User: The target is an Arc-like DNA binding domain-containing protein from Bacteroidaceae.

Target sequence: MAAKETKTVTLRLPKEMVEYLTRENESINQAIIDEISRARQMKLIALLELKGIFSKNEWIFFADAFNGTLYEDFMCGNVNIFIADIEDAERYENKATMHKVDLKELIAKLKKLHGANINAIYERINDYWENYEKIDIEKWADF

Starting minibinder: SQEAIDAANKYRVTDLLDNLAYALKKYKDILKPGDYERFLKAHEENKALFDEGNPKKYKEIEKRLRQVFKDVRVAYERAQQ

This is the structural model for those sequences.
Amino acid sequence: MAAKETKTVTLRLPKEMVEYLTRENESINQAIIDEISRARQMKLIALLELKGIFSKNEWIFFADAFNGTLYEDFMCGNVNIFIADIEDAERYENKATMHKVDLKELIAKLKKLHGANINAIYERINDYWENYEKIDIEKWADF
Amino acid sequence: SQEAIDAANKYRVTDLLDNLAYALKKYKDILKPGDYERFLKAHEENKALFDEGNPKKYKEIEKRLRQVFKDVRVAYERAQQ
């Protein structure tokens, strides 16, 4: 009844990836769609797990402290690397004070998270800085 | 007010310059030598422009620095492959 809009694309994929994707499915198209959908669902779950964990002040601190910063933790999802950056605190101590954030309490919260949650934090920070002229930071930080 | 806008722009650019310097120091040995030198030069050029103290250029400098960060990210990802 309702047809979804589609666009044809051509891909070159490693042979072993194609063999993996088609191991149980009859269609490579459906296998790719399923994998992308699963990845998007996992990202959404990781983001929603953050709701209510950090205060507005803590979110504003994240945005300010990580303005422009590379997010290698986003690529690796490594909680310990992210915490180590914050614990090398000379760099962040003034910003935490400015935003009335207790770094020890913040680190304790971070230690309970997983790499996918850390990636979600970085994605929120990046979304803010890509659109900051259009975003109300108080509303953004109320998460 | 224009003074408040200029101060906010100055704060963001100061922050970007500091963070880029930190990132380049942290990743010096990970980035390919040609990439590191290219980004270090870009940082030095934008810092020199910022140090001229012209508030009318702060938004331009911000845009250039954010592009350098994106290019550093791409170079970092390639170096990890």
């Amino acid at each position: 009844m309702a047809a979804k809009e589609t666009k044809t694309v051509t891909l070159r994929l490693p042979k072993e990836m194609v063999e993996y994707l088609t191991r149980e499915n009859e269609s490579i198209n459906q296998a790719i769609i399923d994998e992308i959908s699963r990845a998007r669902q996992m990202k959404l779950i990781a983001l929603l797990e953050l709701k209510g964990i950090f205060s507005k002040n803590e979110w504003i601190f994240f945005a300010d402290a990580f303005n422009g910063t590379l997010y290698e933790d986003f690529m690796c999802g490594n909680v310990n690397i992210f915490i180590a950056d914050i614990e090398d605190a000379e760099r962040y101590e003034n910003k935490a004070t400015m935003h009335k954030v207790d770094l020890k309490e913040l680190i304790a919260k971070l230690k309970k998270l997983h790499g996918a949650n850390i990636n979600a934090i970085y994605e929120r920070i990046n979304d803010y800085w890509e659109n900051y002229e259009k975003i109300d930071i108080e509303k953004w930080a109320d998460f | 007010s224009q003074e408040a806008i200029d101060a906010a722009n100055k704060y963001r650019v100061t922050d970007l310059l500091d963070n880029l310097a930190y990132a380049l120091k942290k990743y010096k040995d990970i980035l390919k030598p040609g990439d590191y030198e290219r980004f270090l030069k870009a940082h030095e050029e934008n810092k020199a422009l910022f140090d001229e103290g012209n508030p009318k250029k702060y938004k331009e400098i911000e845009k250039r620095l954010r592009q350098v960060f994106k290019d550093v990210r791409v170079a970092y990802e390639r170096a990890q492959q």

All structures and binding effects here are computed predictions rather than experimental measurements.

The first candidate changes the binder's R to S at position 12 and R to N at position 73. R12 lies against the target's W129 and Y132, hydrogen bonding to the latter, and R73 touches its Y71. What happens?

Expert: Predicted affinity is much lower, and no reliable bound arrangement emerges. Shortening both arginines may remove too much contact from this design. The starting sequence remains the template.

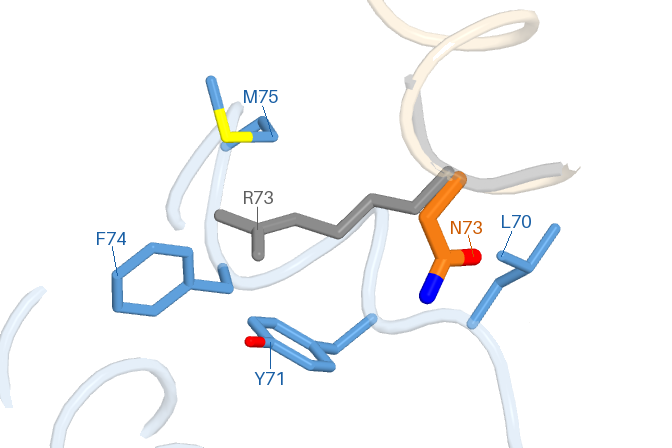
R to N at position 73, overlaid on the template's pose near target L70 and Y71, with the old side chain gray, the new one orange and target residues blue. Here and below, any dashes link polar atoms that lie close in one sampled model; the text counts only contacts that most of the models share.

User: What about R to N at position 73 with Y to K at position 11? Y11 hydrogen bonds to target D64 and K95.

Expert: The pair is predicted to be neutral, so the template stays. K11 forms a salt bridge with target D64, and N73 touches target L70 and Y71, while binder Y27 and V72 lose contact with L70. Gains and losses may cancel.

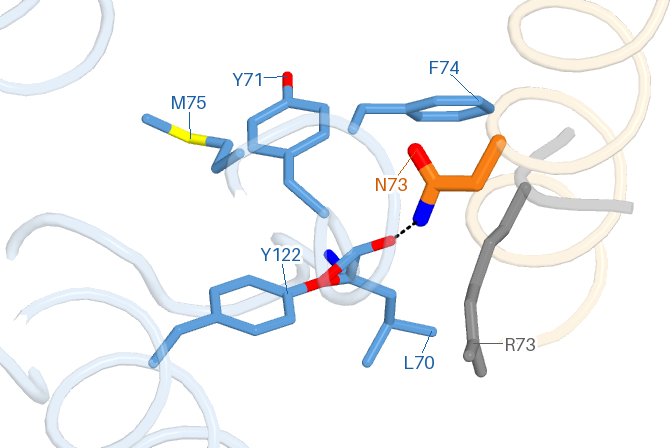
R to N at position 73, beside target L70 and Y71.

User: Next are E to M at position 62 and R to Q at position 66. E62 hydrogen bonds to target Y132, while R66 bonds to target N67 and rests on W129.

Expert: This is a far poorer predicted binder, with no dependable pose. Methionine cannot replace the carboxylate's hydrogen bond, and glutamine has less reach than arginine, so either could be responsible.

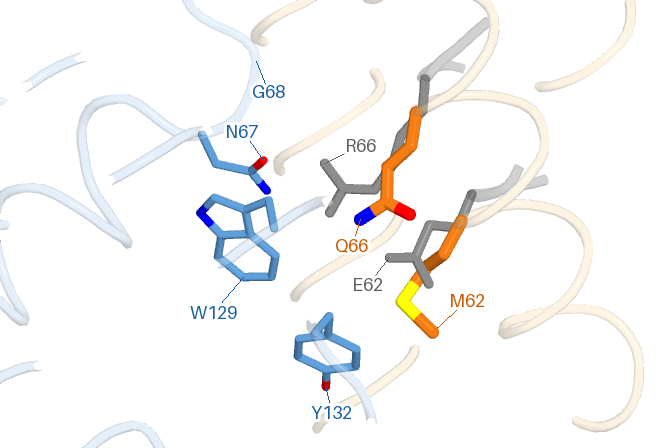
E to M at position 62 and R to Q at position 66, near target N67, W129 and Y132.

User: And Y to F at position 27, R to F at position 66 and Y to H at position 76? Both tyrosines touch target E72, Y27 with a hydrogen bond, and R66 bonds to target N67.

Expert: Together they are expected to hurt badly, and the binder's placement becomes uncertain. Phenylalanine side chains cannot make either hydrogen bond, which may explain the loss.

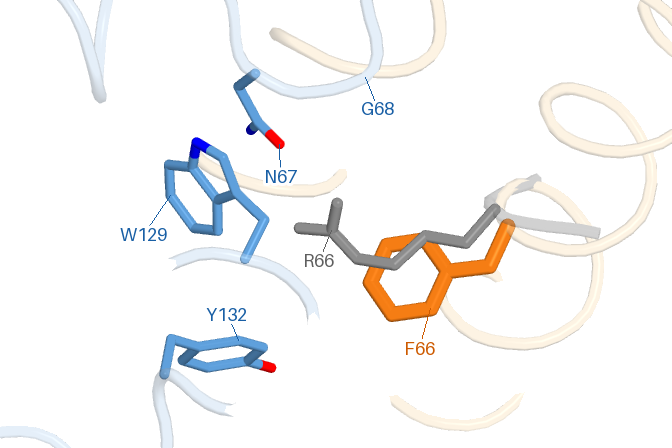
R to F at position 66, overlaid on the template's pose near target N67 and W129.

User: Suppose D to S at position 15 accompanies R to N at position 73. D15 bonds to target N67 and forms a salt bridge with K95, but sits near the target's acidic D64. R73 touches target Y71.

Expert: Predicted affinity is higher, and this becomes the template. The pose shifts: S15 hydrogen bonds to target N67 and to the side chain and backbone of D64, and binder N19 also reaches that backbone. N73 touches target L70 and D73, while binder Y11 and K59 lose hydrogen bonds. Replacing charge repulsion with a small hydrogen bond donor is a plausible reason, though the serine is not tested alone.

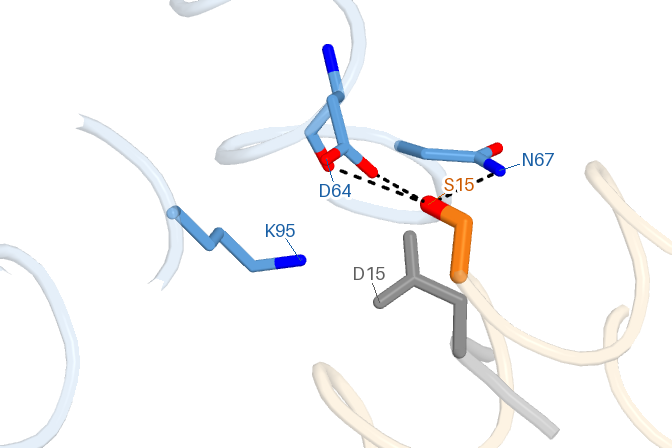
D to S at position 15, among target D64, N67 and K95.

User: On that template, how do A to M at position 23 and R to S at position 66 fare? A23 has no consistent target contact, and R66 bonds to target N67.

Expert: They are predicted to be strongly deleterious, leaving no trustworthy pose. Serine is probably too short to reach N67, and the methionine may add unwelcome bulk.

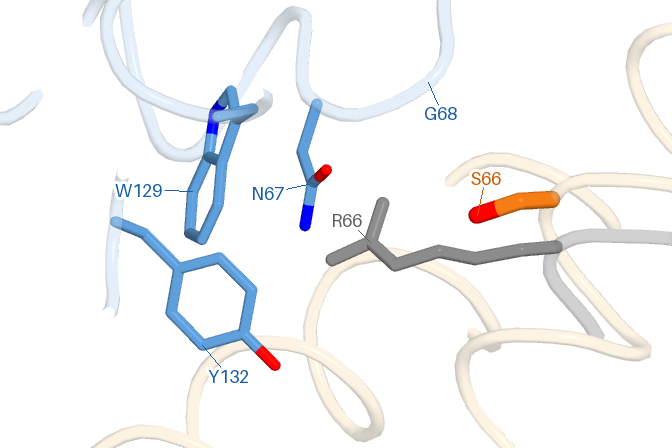
R to S at position 66, near target N67 and W129.

User: Take E to R at position 62 with E to Q at position 77. E62 bonds to target Y132, and E77 lies near the like-charged target D73.

Expert: Predicted affinity falls a long way, and the docking is unresolved. Any relief of repulsion at position 77 may be outweighed by losing the hydrogen bond acceptor for Y132.

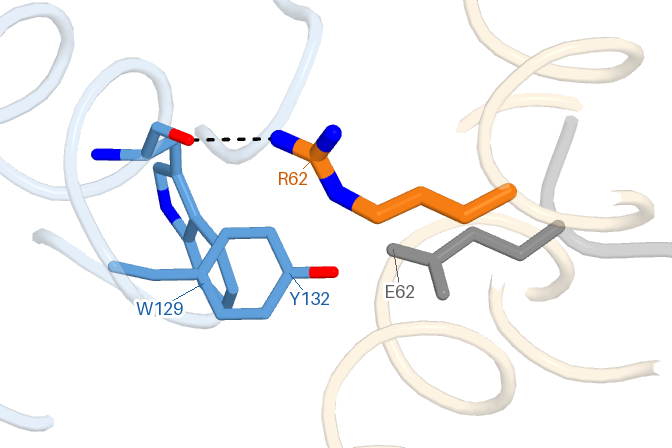
E to R at position 62, beside target W129 and Y132.

User: What of R to F at position 66, removing the arginine bonded to target N67, plus E to L at position 77, removing the acid near target D73?

Expert: The result is a much poorer predicted binder that lacks a settled pose. Glutamine, serine and phenylalanine at position 66 all accompany large losses, suggesting that arginine's long, hydrogen bonding side chain matters, although other mutations are always present.

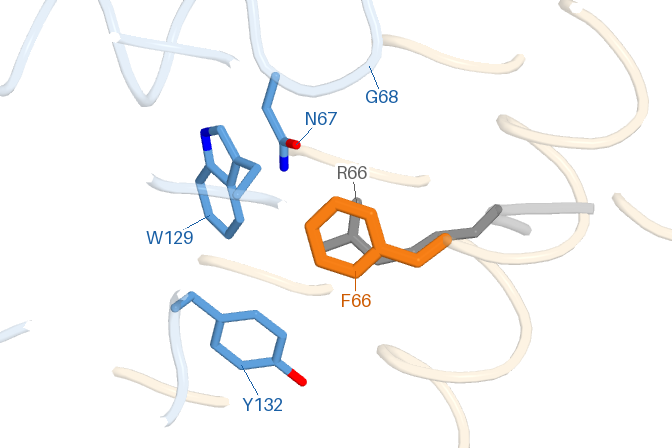
R to F at position 66, near target N67, G68 and W129.

User: Another candidate has R to K at position 12, D to S at position 18 and A to L at position 23. R12 rests on target W129 and Y132, D18 only grazes target R91 and K95, and A23 makes no regular contact.

Expert: The combination is expected to hurt greatly, and no convincing complex forms. These contacts do not single out a cause. Losing an acid near two basic target residues, or crowding at position 23, might contribute.

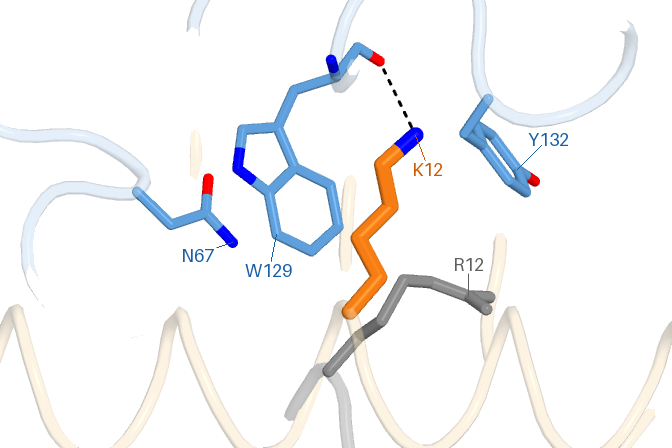
R to K at position 12, near target N67, W129 and Y132.

User: How about D to E at position 18, N to Q at position 19 and Y to F at position 22? D18 skims target R91 and K95. N19 bonds to R91 and the target backbone at D64, A65 and N67, and Y22 lies against target R91 and Y92.

Expert: Conservative as they look, predicted affinity is far lower, with the pose in doubt. Backbone hydrogen bonds demand precise geometry, so glutamine's extra carbon could misplace the amide.

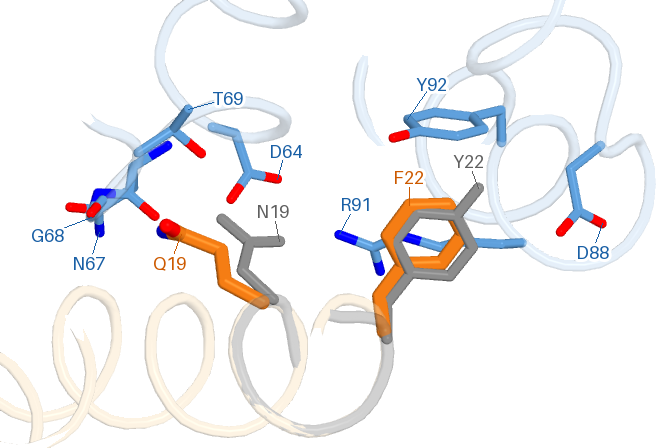
N to Q at position 19 and Y to F at position 22, overlaid on the template's pose near target D64, N67, R91 and Y92.

User: Now consider S to N at position 15 and Y to E at position 22. S15 bonds to target D64 and N67, and Y22 contacts target R91 and Y92.

Expert: This pair is predicted to be highly deleterious. N15 still bonds to target D64 and adds K95, but loses N67. E22 keeps R91 and loses Y92. Binder Y11 and R12 regain hydrogen bonds, while N19 loses its bond to the D64 backbone. The new bonds apparently cannot make up for the serine's close fit and the aromatic ring.

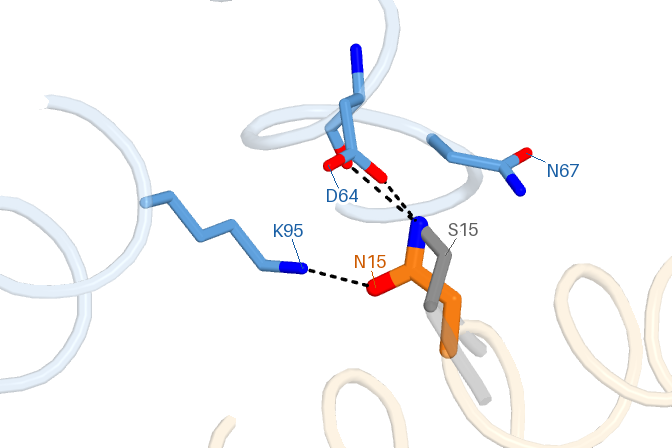
S to N at position 15, among target D64, N67 and K95.

User: And N to S at position 19, where the amide bonds to the target backbone and R91, with Y to D at position 22, where the ring meets target R91 and Y92?

Expert: Predicted affinity drops steeply, and the binder finds no clear placement. Serine probably cannot span asparagine's several partners, and aspartate offers little surface in place of the ring.

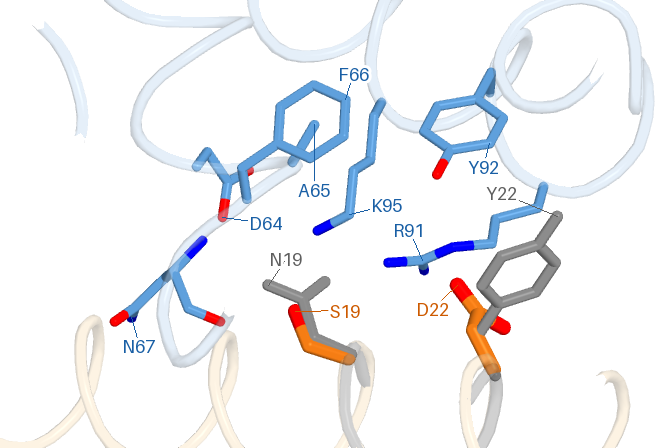
N to S at position 19 and Y to D at position 22, overlaid on the template's pose near target D64, N67, R91 and Y92.

User: What if Y to D at position 22 comes with F to D at position 69? Y22 covers target R91 and Y92, and F69 sits against target G68.

Expert: That gives a far poorer predicted binder, whose pose is unreliable. Two contacting rings become small charged groups, which are likely costly to bury.

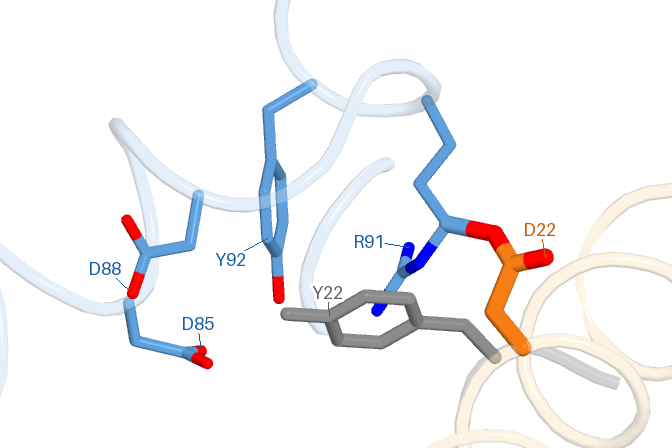
Y to D at position 22, near target D85, D88, R91 and Y92.

User: Next come Y to N at position 11, S to N at position 15 and Y to L at position 22. Y11 now just brushes target D64 and H99, S15 bonds to target D64 and N67, and Y22 meets target R91 and Y92.

Expert: These are expected to hurt considerably, and the complex is poorly defined. Asparagine may be too large at position 15, and leucine lacks tyrosine's flat face and hydroxyl.

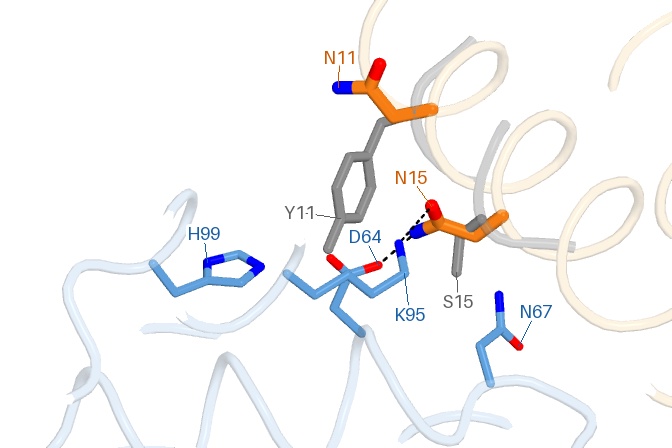
Y to N at position 11 and S to N at position 15, near target D64, N67, K95 and H99.

User: What follows from R to T at position 12 and F to R at position 69? The old residues lie against target W129 and Y132, and target G68, respectively.

Expert: Predicted affinity is much lower, without a credible pose. A charged arginine may suit the surface at G68 poorly, but its effect cannot be separated from the threonine's.

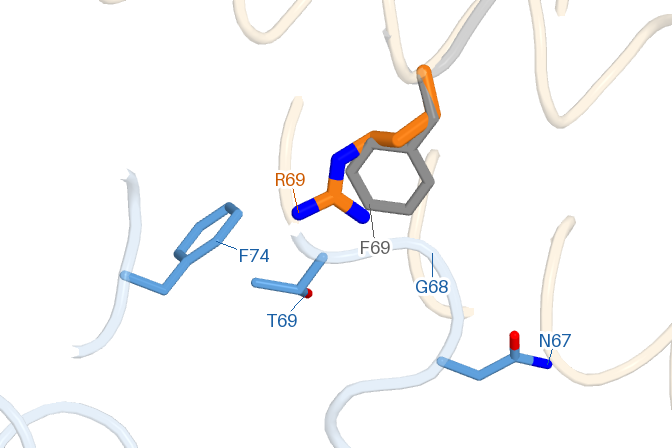
F to R at position 69, overlaid on the template's pose near target N67, G68 and T69.

User: How do N to R at position 19 and K to R at position 26 compare? N19 bonds to the target backbone and R91, and K26 forms a salt bridge with target D85.

Expert: They are predicted to be very deleterious, and the binding mode is uncertain. Position 26 keeps its charge, so suspicion falls on position 19, where a bulky cation would approach target R91.

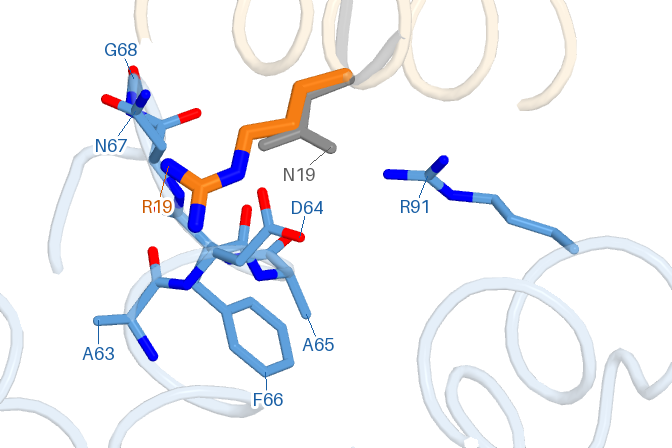
N to R at position 19, overlaid on the template's pose near target D64, A65, N67 and R91.

User: Consider S to R at position 15, D to E at position 18 and N to F at position 73. S15 bonds to target D64 and N67, D18 lightly touches target R91 and K95, and N73 contacts target L70 and D73.

Expert: This is a much poorer predicted binder, with no well-supported pose. Arginine could pair with D64 in principle, but probably overfills the serine's space. The other mutations may share the blame.

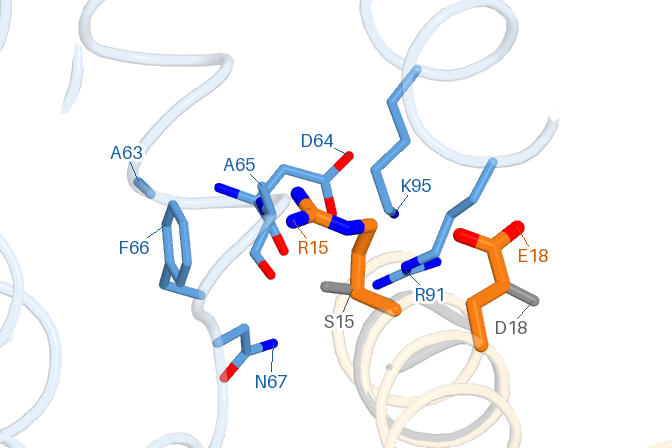
S to R at position 15 and D to E at position 18, near target D64, N67, R91 and K95.

User: What about Y to K at position 11, R to S at position 12 and D to K at position 29? Y11 grazes target D64 and H99, R12 rests on target W129 and Y132, and D29 has no lasting contact.

Expert: The trio is predicted to be beneficial and becomes the template. Neither lysine holds a steady contact. S12 still touches W129 and Y132, and bonds to target N67 through both backbone and side chain. Binder A8 and N9 now reach Y132, so a smaller residue may let the first helix settle closer. The same serine accompanies a large loss in the first candidate, which suggests its value depends on neighbors such as S15 or K11.

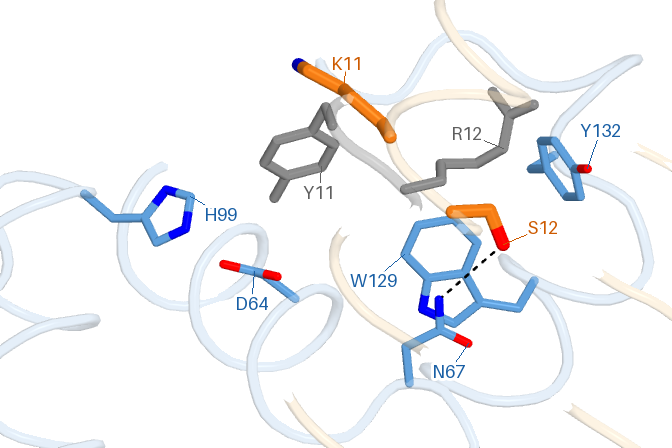
Y to K at position 11 and R to S at position 12, near target D64, N67, W129 and Y132.

User: From there, what do F to M at position 69 and E to F at position 77 do? F69 sits against target G68, and E77 no longer has a consistent contact.

Expert: Predicted affinity is higher, and both mutations are kept. M69 stays against G68, while F77 makes no regular target contact. Elsewhere, binder N9 bonds to target E133, binder D18 forms a salt bridge with target R91, and binder N73 bonds to target D73. Flexible methionine may allow better seating, or removing an acid may help, but the contacts do not show which.

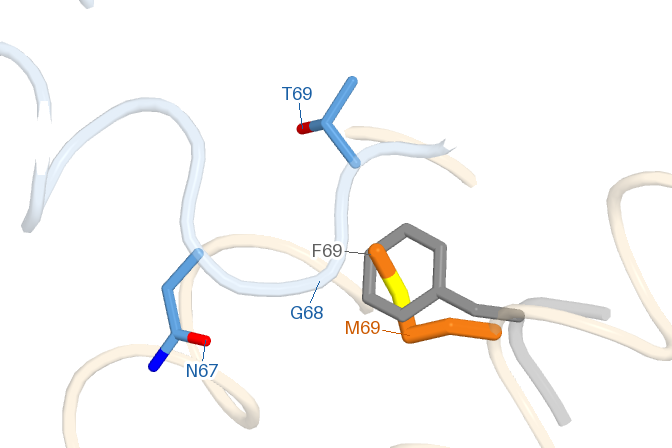
F to M at position 69, beside target N67, G68 and T69.

User: Which design is best overall?

Expert: That candidate is, with a confidently modelled interface and far higher predicted affinity than the start. It carries K11, S12, S15, K29, M69, N73 and F77.

Final sequence: SQEAIDAANKKSVTSLLDNLAYALKKYKKILKPGDYERFLKAHEENKALFDEGNPKKYKEIEKRLRQVMKDVNVAYFRAQQ

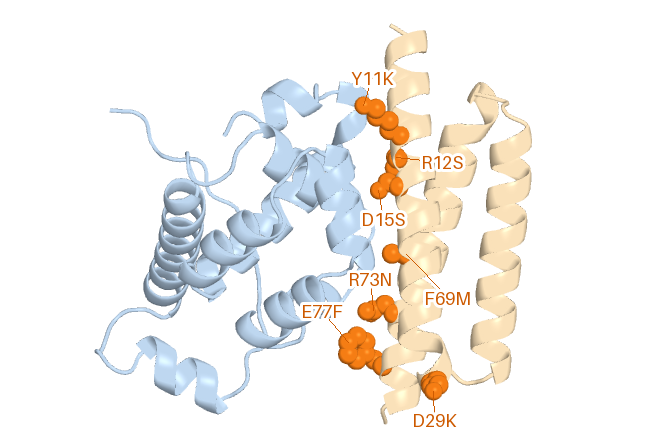
The final complex, with the target pale blue, the binder pale orange and side chains that differ from the start as orange spheres.

User: What does this target want from a binder?

Expert: The predictions favor small polar side chains on the first helix, close to target D64 and N67: serine at position 15, asparagine at 19 and, in that setting, serine at 12. Binder A8, N9 and S12 meet target Y132, tyrosine at 22 covers target A89, R91 and Y92, and D18 and K26 supply opposite charges for the target's R91 and K95, and its D85, respectively.

On the third helix, they favor glutamate at 62 for target Y132, arginine at 66 for target N67, a nonpolar side chain such as methionine at 69 against target G68, and asparagine at 73 for target L70 and D73.

They disfavor an acid or a larger residue at 15, added bulk at 23, charge at 69, and the tested replacements at 19, 22, 62 and 66. Because every candidate combines mutations, these preferences for individual positions remain inferences.